Student: How does an antibody grip a surface where greasy leucine and methionine side chains lie among arginines and glutamates? Covering the first kind risks burying the charges of the second. The target is a NUDIX hydrolase from Bacillus: MAMLYKKKVYAYITREKEGVMQLLVFTHRDVPKERIQIPGGIVRPEESLEAAILRKVMEETGLRHLYIERFIDDYIIYVKERQEYEKHHFFHMSLLTKVRDTWEHIVTKENQSATFCYEWVDIERGPALTGKQGEFIYRLLEGMYVK

The starting antibody Fv is: VH: QVQLVQSGAEVKKPGSSVKVSCKASGYSINEHPIHWVRQAPGQGLEWIGYIMTVLGSTEYNQKFKDKATITADESTNTAYMELSSLRSEDTAVYYCARFENRRMYWGQGTLVTVSS VL: DIQMTQSPSTLSASVGDRVTITCSASSSEDAVHWYQQKPGKAPKLLIYTTDKLASGVPARFSGSGSGTEFTLTISSLQPDDFATYYCHQLGDKTSTFGQGTKVEVK

Backbone model:
Amino acid sequence: MAMLYKKKVYAYITREKEGVMQLLVFTHRDVPKERIQIPGGIVRPEESLEAAILRKVMEETGLRHLYIERFIDDYIIYVKERQEYEKHHFFHMSLLTKVRDTWEHIVTKENQSATFCYEWVDIERGPALTGKQGEFIYRLLEGMYVK
Amino acid sequence: QVQLVQSGAEVKKPGSSVKVSCKASGYSINEHPIHWVRQAPGQGLEWIGYIMTVLGSTEYNQKFKDKATITADESTNTAYMELSSLRSEDTAVYYCARFENRRMYWGQGTLVTVSS
Amino acid sequence: DIQMTQSPSTLSASVGDRVTITCSASSSEDAVHWYQQKPGKAPKLLIYTTDKLASGVPARFSGSGSGTEFTLTISSLQPDDFATYYCHQLGDKTSTFGQGTKVEVK
Repeated sequence: MAMLYKKKVYAYITREKEGVMQLLVFTHRDVPKERIQIPGGIVRPEESLEAAILRKVMEETGLRHLYIERFIDDYIIYVKERQEYEKHHFFHMSLLTKVRDTWEHIVTKENQSATFCYEWVDIERGPALTGKQGEFIYRLLEGMYVK
Repeated sequence: QVQLVQSGAEVKKPGSSVKVSCKASGYSINEHPIHWVRQAPGQGLEWIGYIMTVLGSTEYNQKFKDKATITADESTNTAYMELSSLRSEDTAVYYCARFENRRMYWGQGTLVTVSS
Repeated sequence: DIQMTQSPSTLSASVGDRVTITCSASSSEDAVHWYQQKPGKAPKLLIYTTDKLASGVPARFSGSGSGTEFTLTISSLQPDDFATYYCHQLGDKTSTFGQGTKVEVK
């Protein structure tokens, strides 16, 4: 019998600036000592993974003109607090526009809001992301050197 | 396959309005902004604006702010552009378009002819 | 709003020629894209984000530029390349096309 998972999607959004490949990351304003994160979230019922990541990125970053380069990989994790398994899917995405080096974006869901503070980090410096979000960053380096 | 299919050609009188549809298939209109672009006969491309249904937002070229209204209906996966107070200089082919995966998808175009 | 000015407006060329089209932007905040359009057809993306080749586009097409000055180059013009070319500045909230450059048979 197939295992049932909550599906999540995450985006490695990249740019090249002055020959350096950079990854888009964020922290929440007013959350001290938070590790950097990448945009993503829950896949809706009957929503494809690709539709979900495009939706989540726009919702969480405010970016409007970007596209999926490719699916990278996935993994399964057990979330103790909810006693359930999650399957996390990772996508490489690129931009059709120039974007600022930093910005803030307000994400409002139901009766809650949070301010996401965005910045770019060099991929080759091995950024330490929260949880297992950095699990497949090394595959971006493979993709950059394979034409 | 991704397709953008537009409504048929329209002939209109000055002062009237027209609503052009752009139905998407092969993907959801929530995935990318839908742009509207026009081209008058023998002329270049003019960007009108776009709608981003996920954020419920629109952006317009200042020239078209009082001329065009862009909307969308997620349930039918269709974007719309309404042109008001038509004049002869609004005669053009109107396109909807979107970017995806190093491509740009264009609707087939809708000729709107405004004649007195 | 951002303005995009292409040069030249019309260019006469022969098969095998190197063709260069320039585009000047009033602001350097946005990426520049290049399109080819033939009569009666929708435009076709050639170059995106200044220098990246779109899917299925021949390698004789290339783009370059920075700041406010951008170029599209066709290294050796082919019969299929006689068309009108547009530069396009796509920003987060606004977008502008250049006025177009018609490449004609000499």

Tutor: It needs both close packing and suitable polar partners. Every structure and outcome here comes from computational prediction, with no experiment to confirm it. HC and LC mark the binder's heavy and light chains, each numbered sequentially, and unmarked residues belong to the target.

Student: The first candidate changes HC Pro33 to Glu, HC His35 to Thr and HC Tyr50 to Arg. The proline and tyrosine rest against Arg64 and His65, and the histidine hydrogen-bonds to His65. Does it bind more or less avidly?

Tutor: Less avidly, by prediction, so the start remains the running best. HC Glu33 only grazes that pair, HC Thr35 has no steady contact, and HC Arg50 brings positive charge against Arg64. Any of these could contribute.

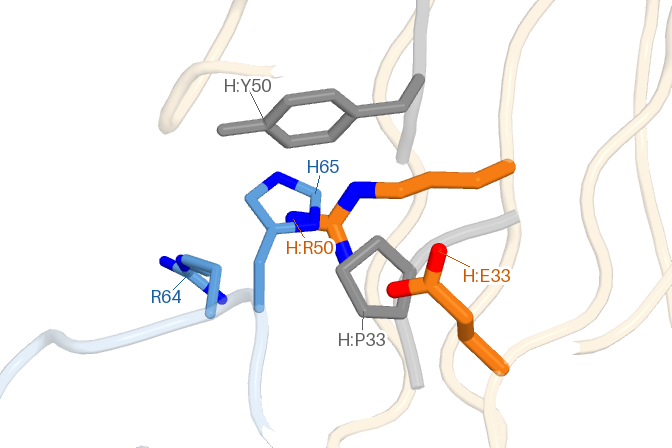
HC Tyr50 to Arg and HC Pro33 to Glu by Arg64 and His65, with old side chains gray, new ones orange and target residues blue. In every panel, a dashed line is a polar contact in that particular model; the discussion ignores those that don't recur across predictions.

Student: Take HC Asn30 to Asp, HC Asn101 to Asp and LC Leu90 to Trp. The first asparagine brushes Met58, the second Tyr67 and Ile68, and the leucine lies against His65 and Thr97. Is binding left intact?

Tutor: No, predicted binding falls sharply, and no reliable pose emerges. Crowding by tryptophan or the added negative charges might be responsible, but we can't separate them.

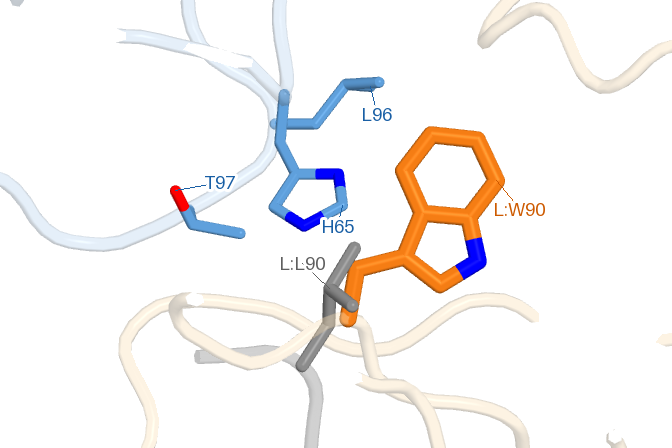
LC Leu90 to Trp, with His65, Leu96 and Thr97.

Student: HC Ser57, in CDR-H2, hydrogen-bonds to Arg64. What's the likely effect of HC Ser57 to Gly?

Tutor: Likely no real change in binding. Glycine keeps no steady contact, suggesting that the hydrogen bond contributes little. The serine stays.

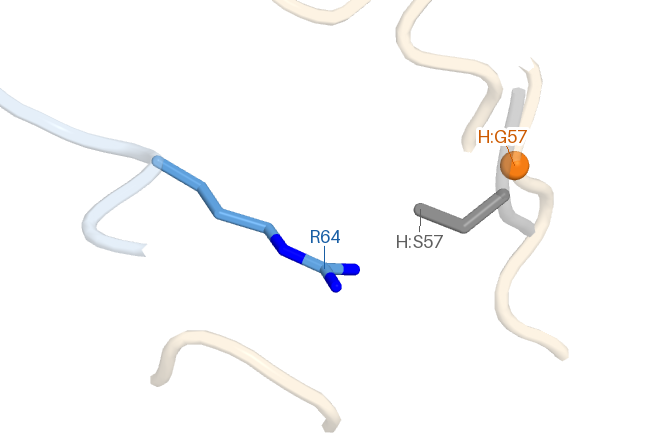
HC Ser57 to Gly, near Arg64.

Student: LC Glu29, in CDR-L1, just skims Lys98. What's the verdict on LC Glu29 to Ile?

Tutor: Very unfavourable, with much weaker predicted binding and no dependable pose. So faint a contact hardly explains that, though the acid may matter for attraction to the lysine or for loop shape.

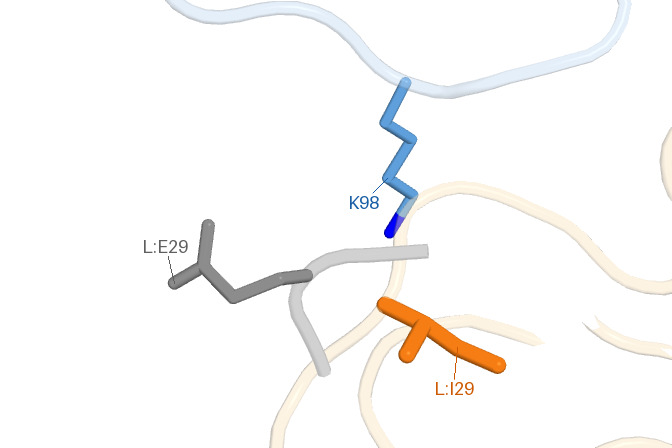
LC Glu29 to Ile near Lys98, overlaid on the running best's pose.

Student: HC Glu31, in CDR-H1, leans on the helix at Ala51 and Leu54. Does HC Glu31 to Asp impair binding?

Tutor: Yes, severely in the prediction, which finds no convincing pose. Aspartate keeps the charge but is one carbon shorter, so it may offer less packing surface and hold its charge awkwardly near those nonpolar residues.

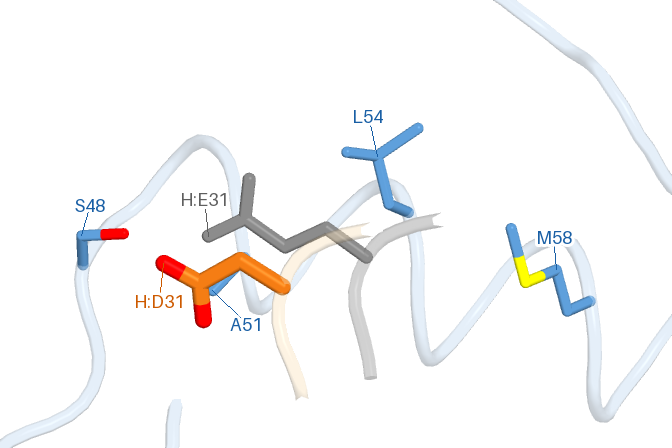
HC Glu31 to Asp, with Ser48, Ala51, Leu54 and Met58.

Student: LC Ala31, in CDR-L1, scarcely reaches Leu96. Is the LC Ala31 to Tyr variant predicted to bind more strongly?

Tutor: Yes, it appears to, and it becomes the running best. The ring lies along Leu96, Thr97 and Lys98, probably covering loop surface that alanine leaves bare. Elsewhere, HC Glu59 gains a salt bridge to Arg64, while LC Tyr48 loses contact with Tyr67.

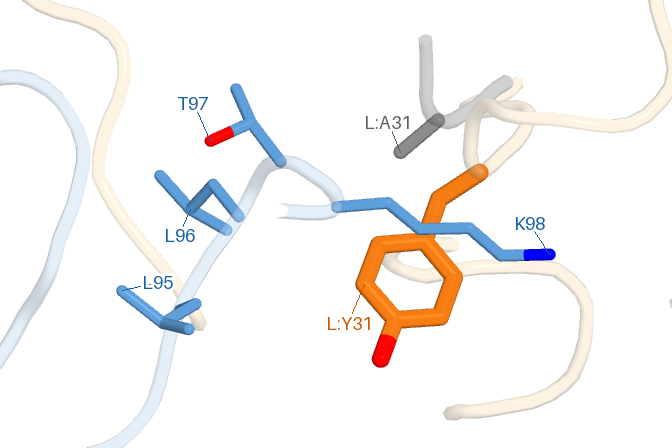
LC Ala31 to Tyr, with Leu96, Thr97 and Lys98.

Student: In this design LC Asp92, in CDR-L3, sits against Arg64. Does LC Asp92 to Glu bind more or less avidly?

Tutor: About equally, by prediction, so it isn't kept. The longer acid hydrogen-bonds to Thr97 and the Arg64 backbone. Perhaps those bonds only repay the cost of ordering the side chain and displacing its water.

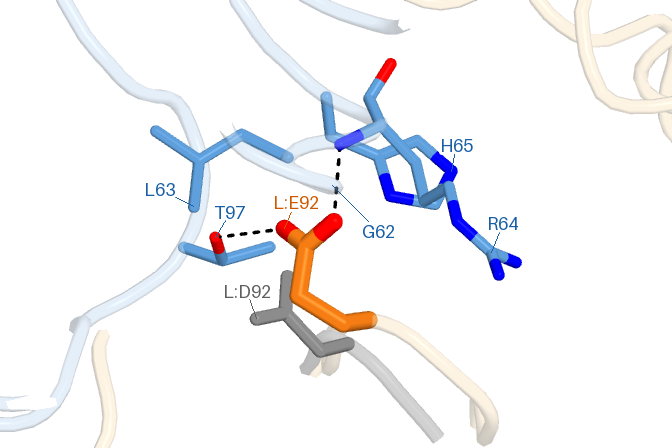
LC Asp92 to Glu, with Arg64, His65 and Thr97.

Student: HC Leu55, in CDR-H2, touches Gly62. Does HC Leu55 to Ile leave binding intact?

Tutor: No, it is predicted to impair it. Isoleucine only grazes the target's Met58, Glu59 and Arg64. It branches nearer the backbone than leucine, which may fit this spot less well.

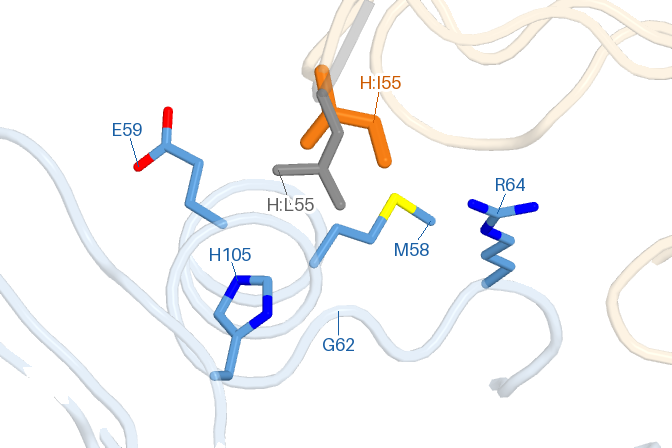
HC Leu55 to Ile, with the target's Met58, Glu59, Gly62 and Arg64.

Student: Consider HC Tyr50 to Arg, HC Ser57 to Leu and HC Glu59 to Leu. The tyrosine hydrogen-bonds to Arg64 and contacts His65, the serine now just brushes Arg64, and the glutamate makes that salt bridge. What's the likely effect?

Tutor: Likely a large loss in binding, with no trustworthy pose. Removing an acid and adding a base beside Arg64 plausibly turns attraction into repulsion, though no single edit can be blamed.

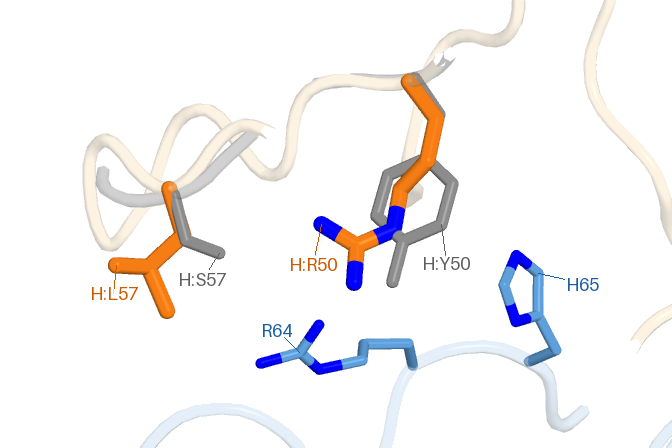
HC Tyr50 to Arg and HC Ser57 to Leu near Arg64 and His65, overlaid on the running best's pose.

Student: What's the verdict on HC Glu31 to Ser, HC Phe99 to Ile and HC Asn101 to Asp? The glutamate rests on Ala51 and Leu54, the phenylalanine skims Leu96, and the asparagine lies against Tyr67.

Tutor: Unfavourable, with weaker predicted binding. HC Ser31 hardly reaches the helix, HC Ile99 has no steady contact, and HC Asp101 only brushes Leu96. HC His35 also leaves His65. Thinner packing overall may outweigh the new LC backbone hydrogen bonds to His65.

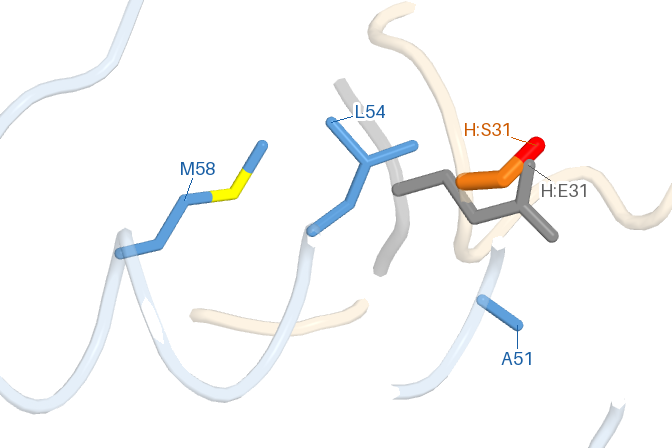
HC Glu31 to Ser, with Ala51, Leu54 and Met58.

Student: Does HC Ser57 to Leu alone impair binding? The serine has only that faint contact with Arg64.

Tutor: No, predicted binding improves, and this becomes the running best. Leucine settles against Arg64, probably using the hydrocarbon stretch of the arginine, which neither serine nor glycine can cover well. HC Phe99 also closes on Leu96, and LC Tyr48 regains Tyr67. So the leucine by itself is unlikely to explain the earlier triple edit's loss.

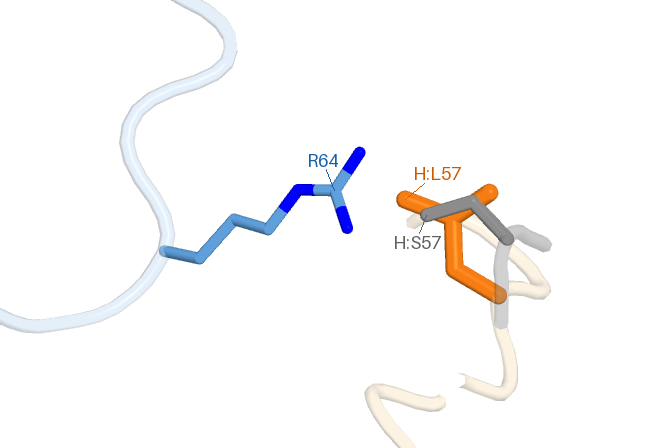
HC Ser57 to Leu, beside Arg64.

Student: HC Leu55 now rests on Met58. In this setting, is HC Leu55 to Ile predicted to bind more strongly?

Tutor: No, it again appears to bind more weakly. Isoleucine contacts both Arg55 and Met58, but HC Glu31 slips off Leu54. Its shape may nudge the binder out of its better fit along the helix.

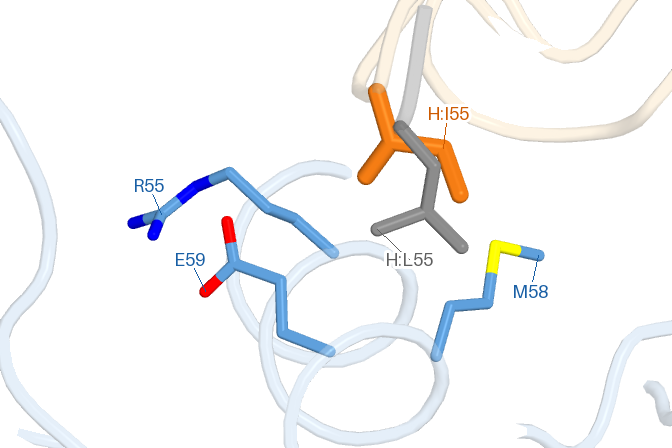
HC Leu55 to Ile with the target's Arg55, Met58 and Glu59, the old binder overlaid on the new pose.

Student: HC Asn101, in CDR-H3, lightly touches the strand at Tyr67, Ile68 and Glu69. Does HC Asn101 to Pro bind more or less avidly?

Tutor: Far less avidly, the prediction says. Proline does fit against Tyr67 and Leu96, but HC His35 loses His65 and HC Glu31 loses Ala51. Its rigid backbone may reshape the loop at a cost to the rest of the interface.

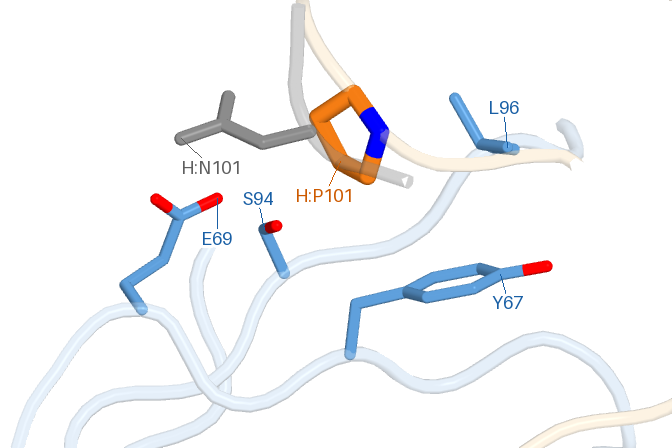
HC Asn101 to Pro with Tyr67, Glu69 and Leu96, the old binder overlaid on the new pose.

Student: LC Asp92 now lies against Arg64 and hydrogen-bonds to His65. Does LC Asp92 to Gly leave binding intact?

Tutor: No, predicted binding weakens. Glycine bonds to His65 through its backbone but offers Arg64 neither packing nor charge, which may be the cost. The HC also loses its Leu54 contacts from CDR-H1 and the HC His35 hydrogen bond.

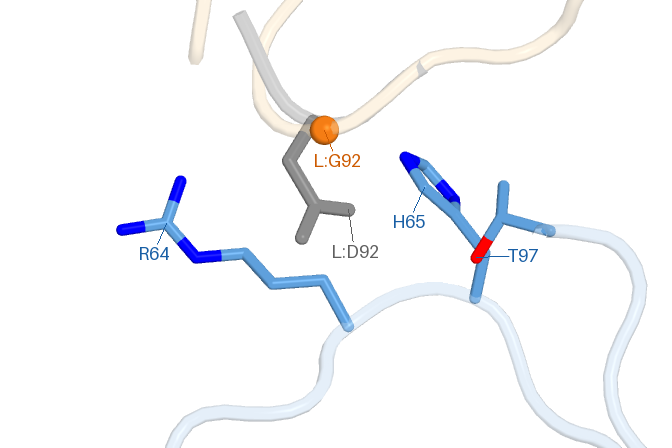
LC Asp92 to Gly, with Arg64, His65 and Thr97.

Student: LC Asp30, in CDR-L1, is barely within reach of Lys98. What's the likely effect of LC Asp30 to Trp?

Tutor: Likely little change in binding, and it isn't adopted. Tryptophan spreads over Arg15, Lys17 and Lys98. Those flexible, charged side chains may reward a large ring too little to exceed what the acid offers.

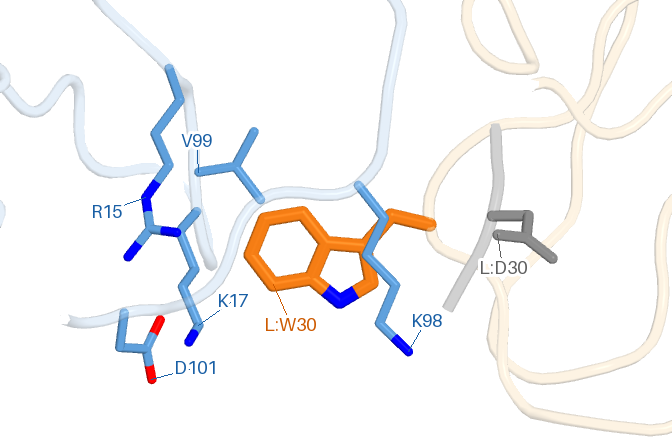
LC Asp30 to Trp, with Arg15, Lys17 and Lys98.

Student: What's the verdict on HC Asn101 to Pro, HC Arg102 to Tyr and LC Asp92 to Glu? The asparagine skims the Tyr67 strand, the arginine forms a salt bridge with Glu69, and the aspartate engages Arg64 and His65.

Tutor: Neutral. Predicted binding is about unchanged, and the running best stands. HC Pro101 meets Tyr67 and Leu96, HC Tyr102 lies against Tyr67 and hydrogen-bonds to Glu69, and LC Glu92 makes only glancing contacts. Since proline alone fares so poorly, one or both companions apparently compensate.

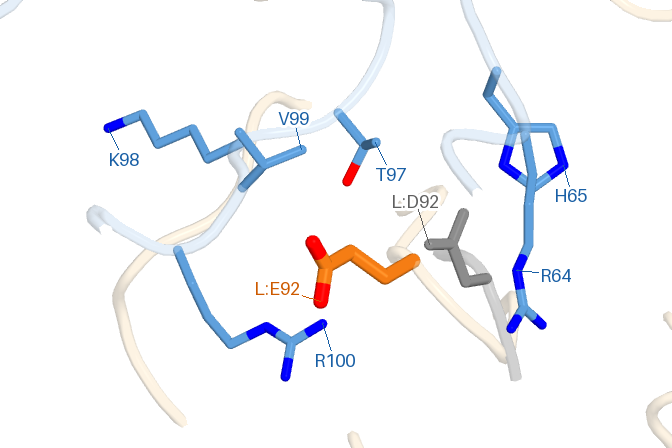
LC Asp92 to Glu, with Arg64, His65, Thr97 and Lys98.

Student: Take HC Pro33 to Ile, LC Glu29 to Asp and LC Asp92 to Glu. The proline now only brushes Met58, Arg64 and His65, the glutamate skims Lys98, and the aspartate contacts Arg64 and His65. Do these edits impair binding?

Tutor: No, predicted binding improves, and all three are kept. HC Ile33 presses on Arg64, while LC Asp29 stays loosely by Lys98. LC Glu92 touches Leu63 and hydrogen-bonds to Thr97, the Arg64 backbone and, through its own backbone, His65. A closer fit around this loop may explain the gain, but the credit is shared, and LC Glu92 alone is neutral in an earlier setting. The gain comes even though HC His35 loses its hydrogen bond and HC Glu31 shifts toward Ser48 and the like-charged Glu50.

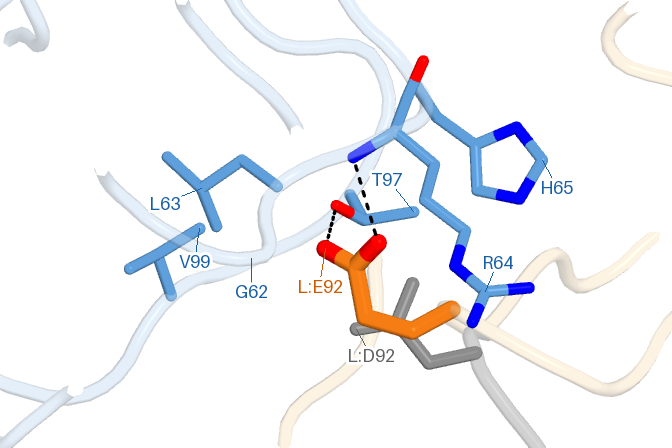
LC Asp92 to Glu, with Leu63, Arg64, His65 and Thr97.

Student: Which design is best overall?

Tutor: That last candidate, carrying HC Ile33, HC Leu57, LC Asp29, LC Tyr31 and LC Glu92. Its modelled interface is confident, and it is predicted to bind far better than the start. Its sequence is: VH: QVQLVQSGAEVKKPGSSVKVSCKASGYSINEHIIHWVRQAPGQGLEWIGYIMTVLGLTEYNQKFKDKATITADESTNTAYMELSSLRSEDTAVYYCARFENRRMYWGQGTLVTVSS VL: DIQMTQSPSTLSASVGDRVTITCSASSSDDYVHWYQQKPGKAPKLLIYTTDKLASGVPARFSGSGSGTEFTLTISSLQPDDFATYYCHQLGEKTSTFGQGTKVEVK

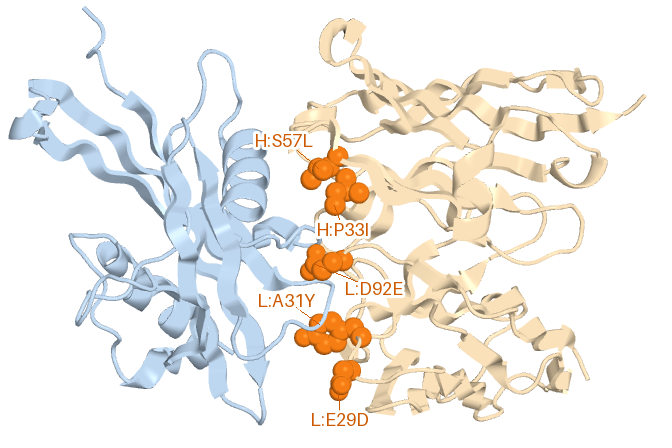
The final complex, with the target pale blue, the binder pale orange and side chains that differ from the start as orange spheres.

Student: So what does this target want from a binder?

Tutor: The predictions favor surrounding Arg64 with both kinds of chemistry: nonpolar packing from HC Ile33, HC Met52 and HC Leu57, a hydrogen bond from HC Tyr50, and a salt bridge from HC Glu59. They favor an acid at LC 92, beside Arg64 and His65, and an aromatic ring at LC 31 along Leu96 to Lys98. On the helix they prefer glutamate at HC 31 and leucine at HC 55. HC Phe99 covers Tyr67 and Leu96, while HC Arg102 supplies a polar partner for Glu69.

They argue against aspartate at HC 31, isoleucine at HC 55 or LC 29, glycine at LC 92, and proline alone at HC 101. Arginine at HC 50 also looks risky, though it appears only alongside other edits. Extra contacts need not raise predicted affinity, so each has to be weighed against what shifts elsewhere.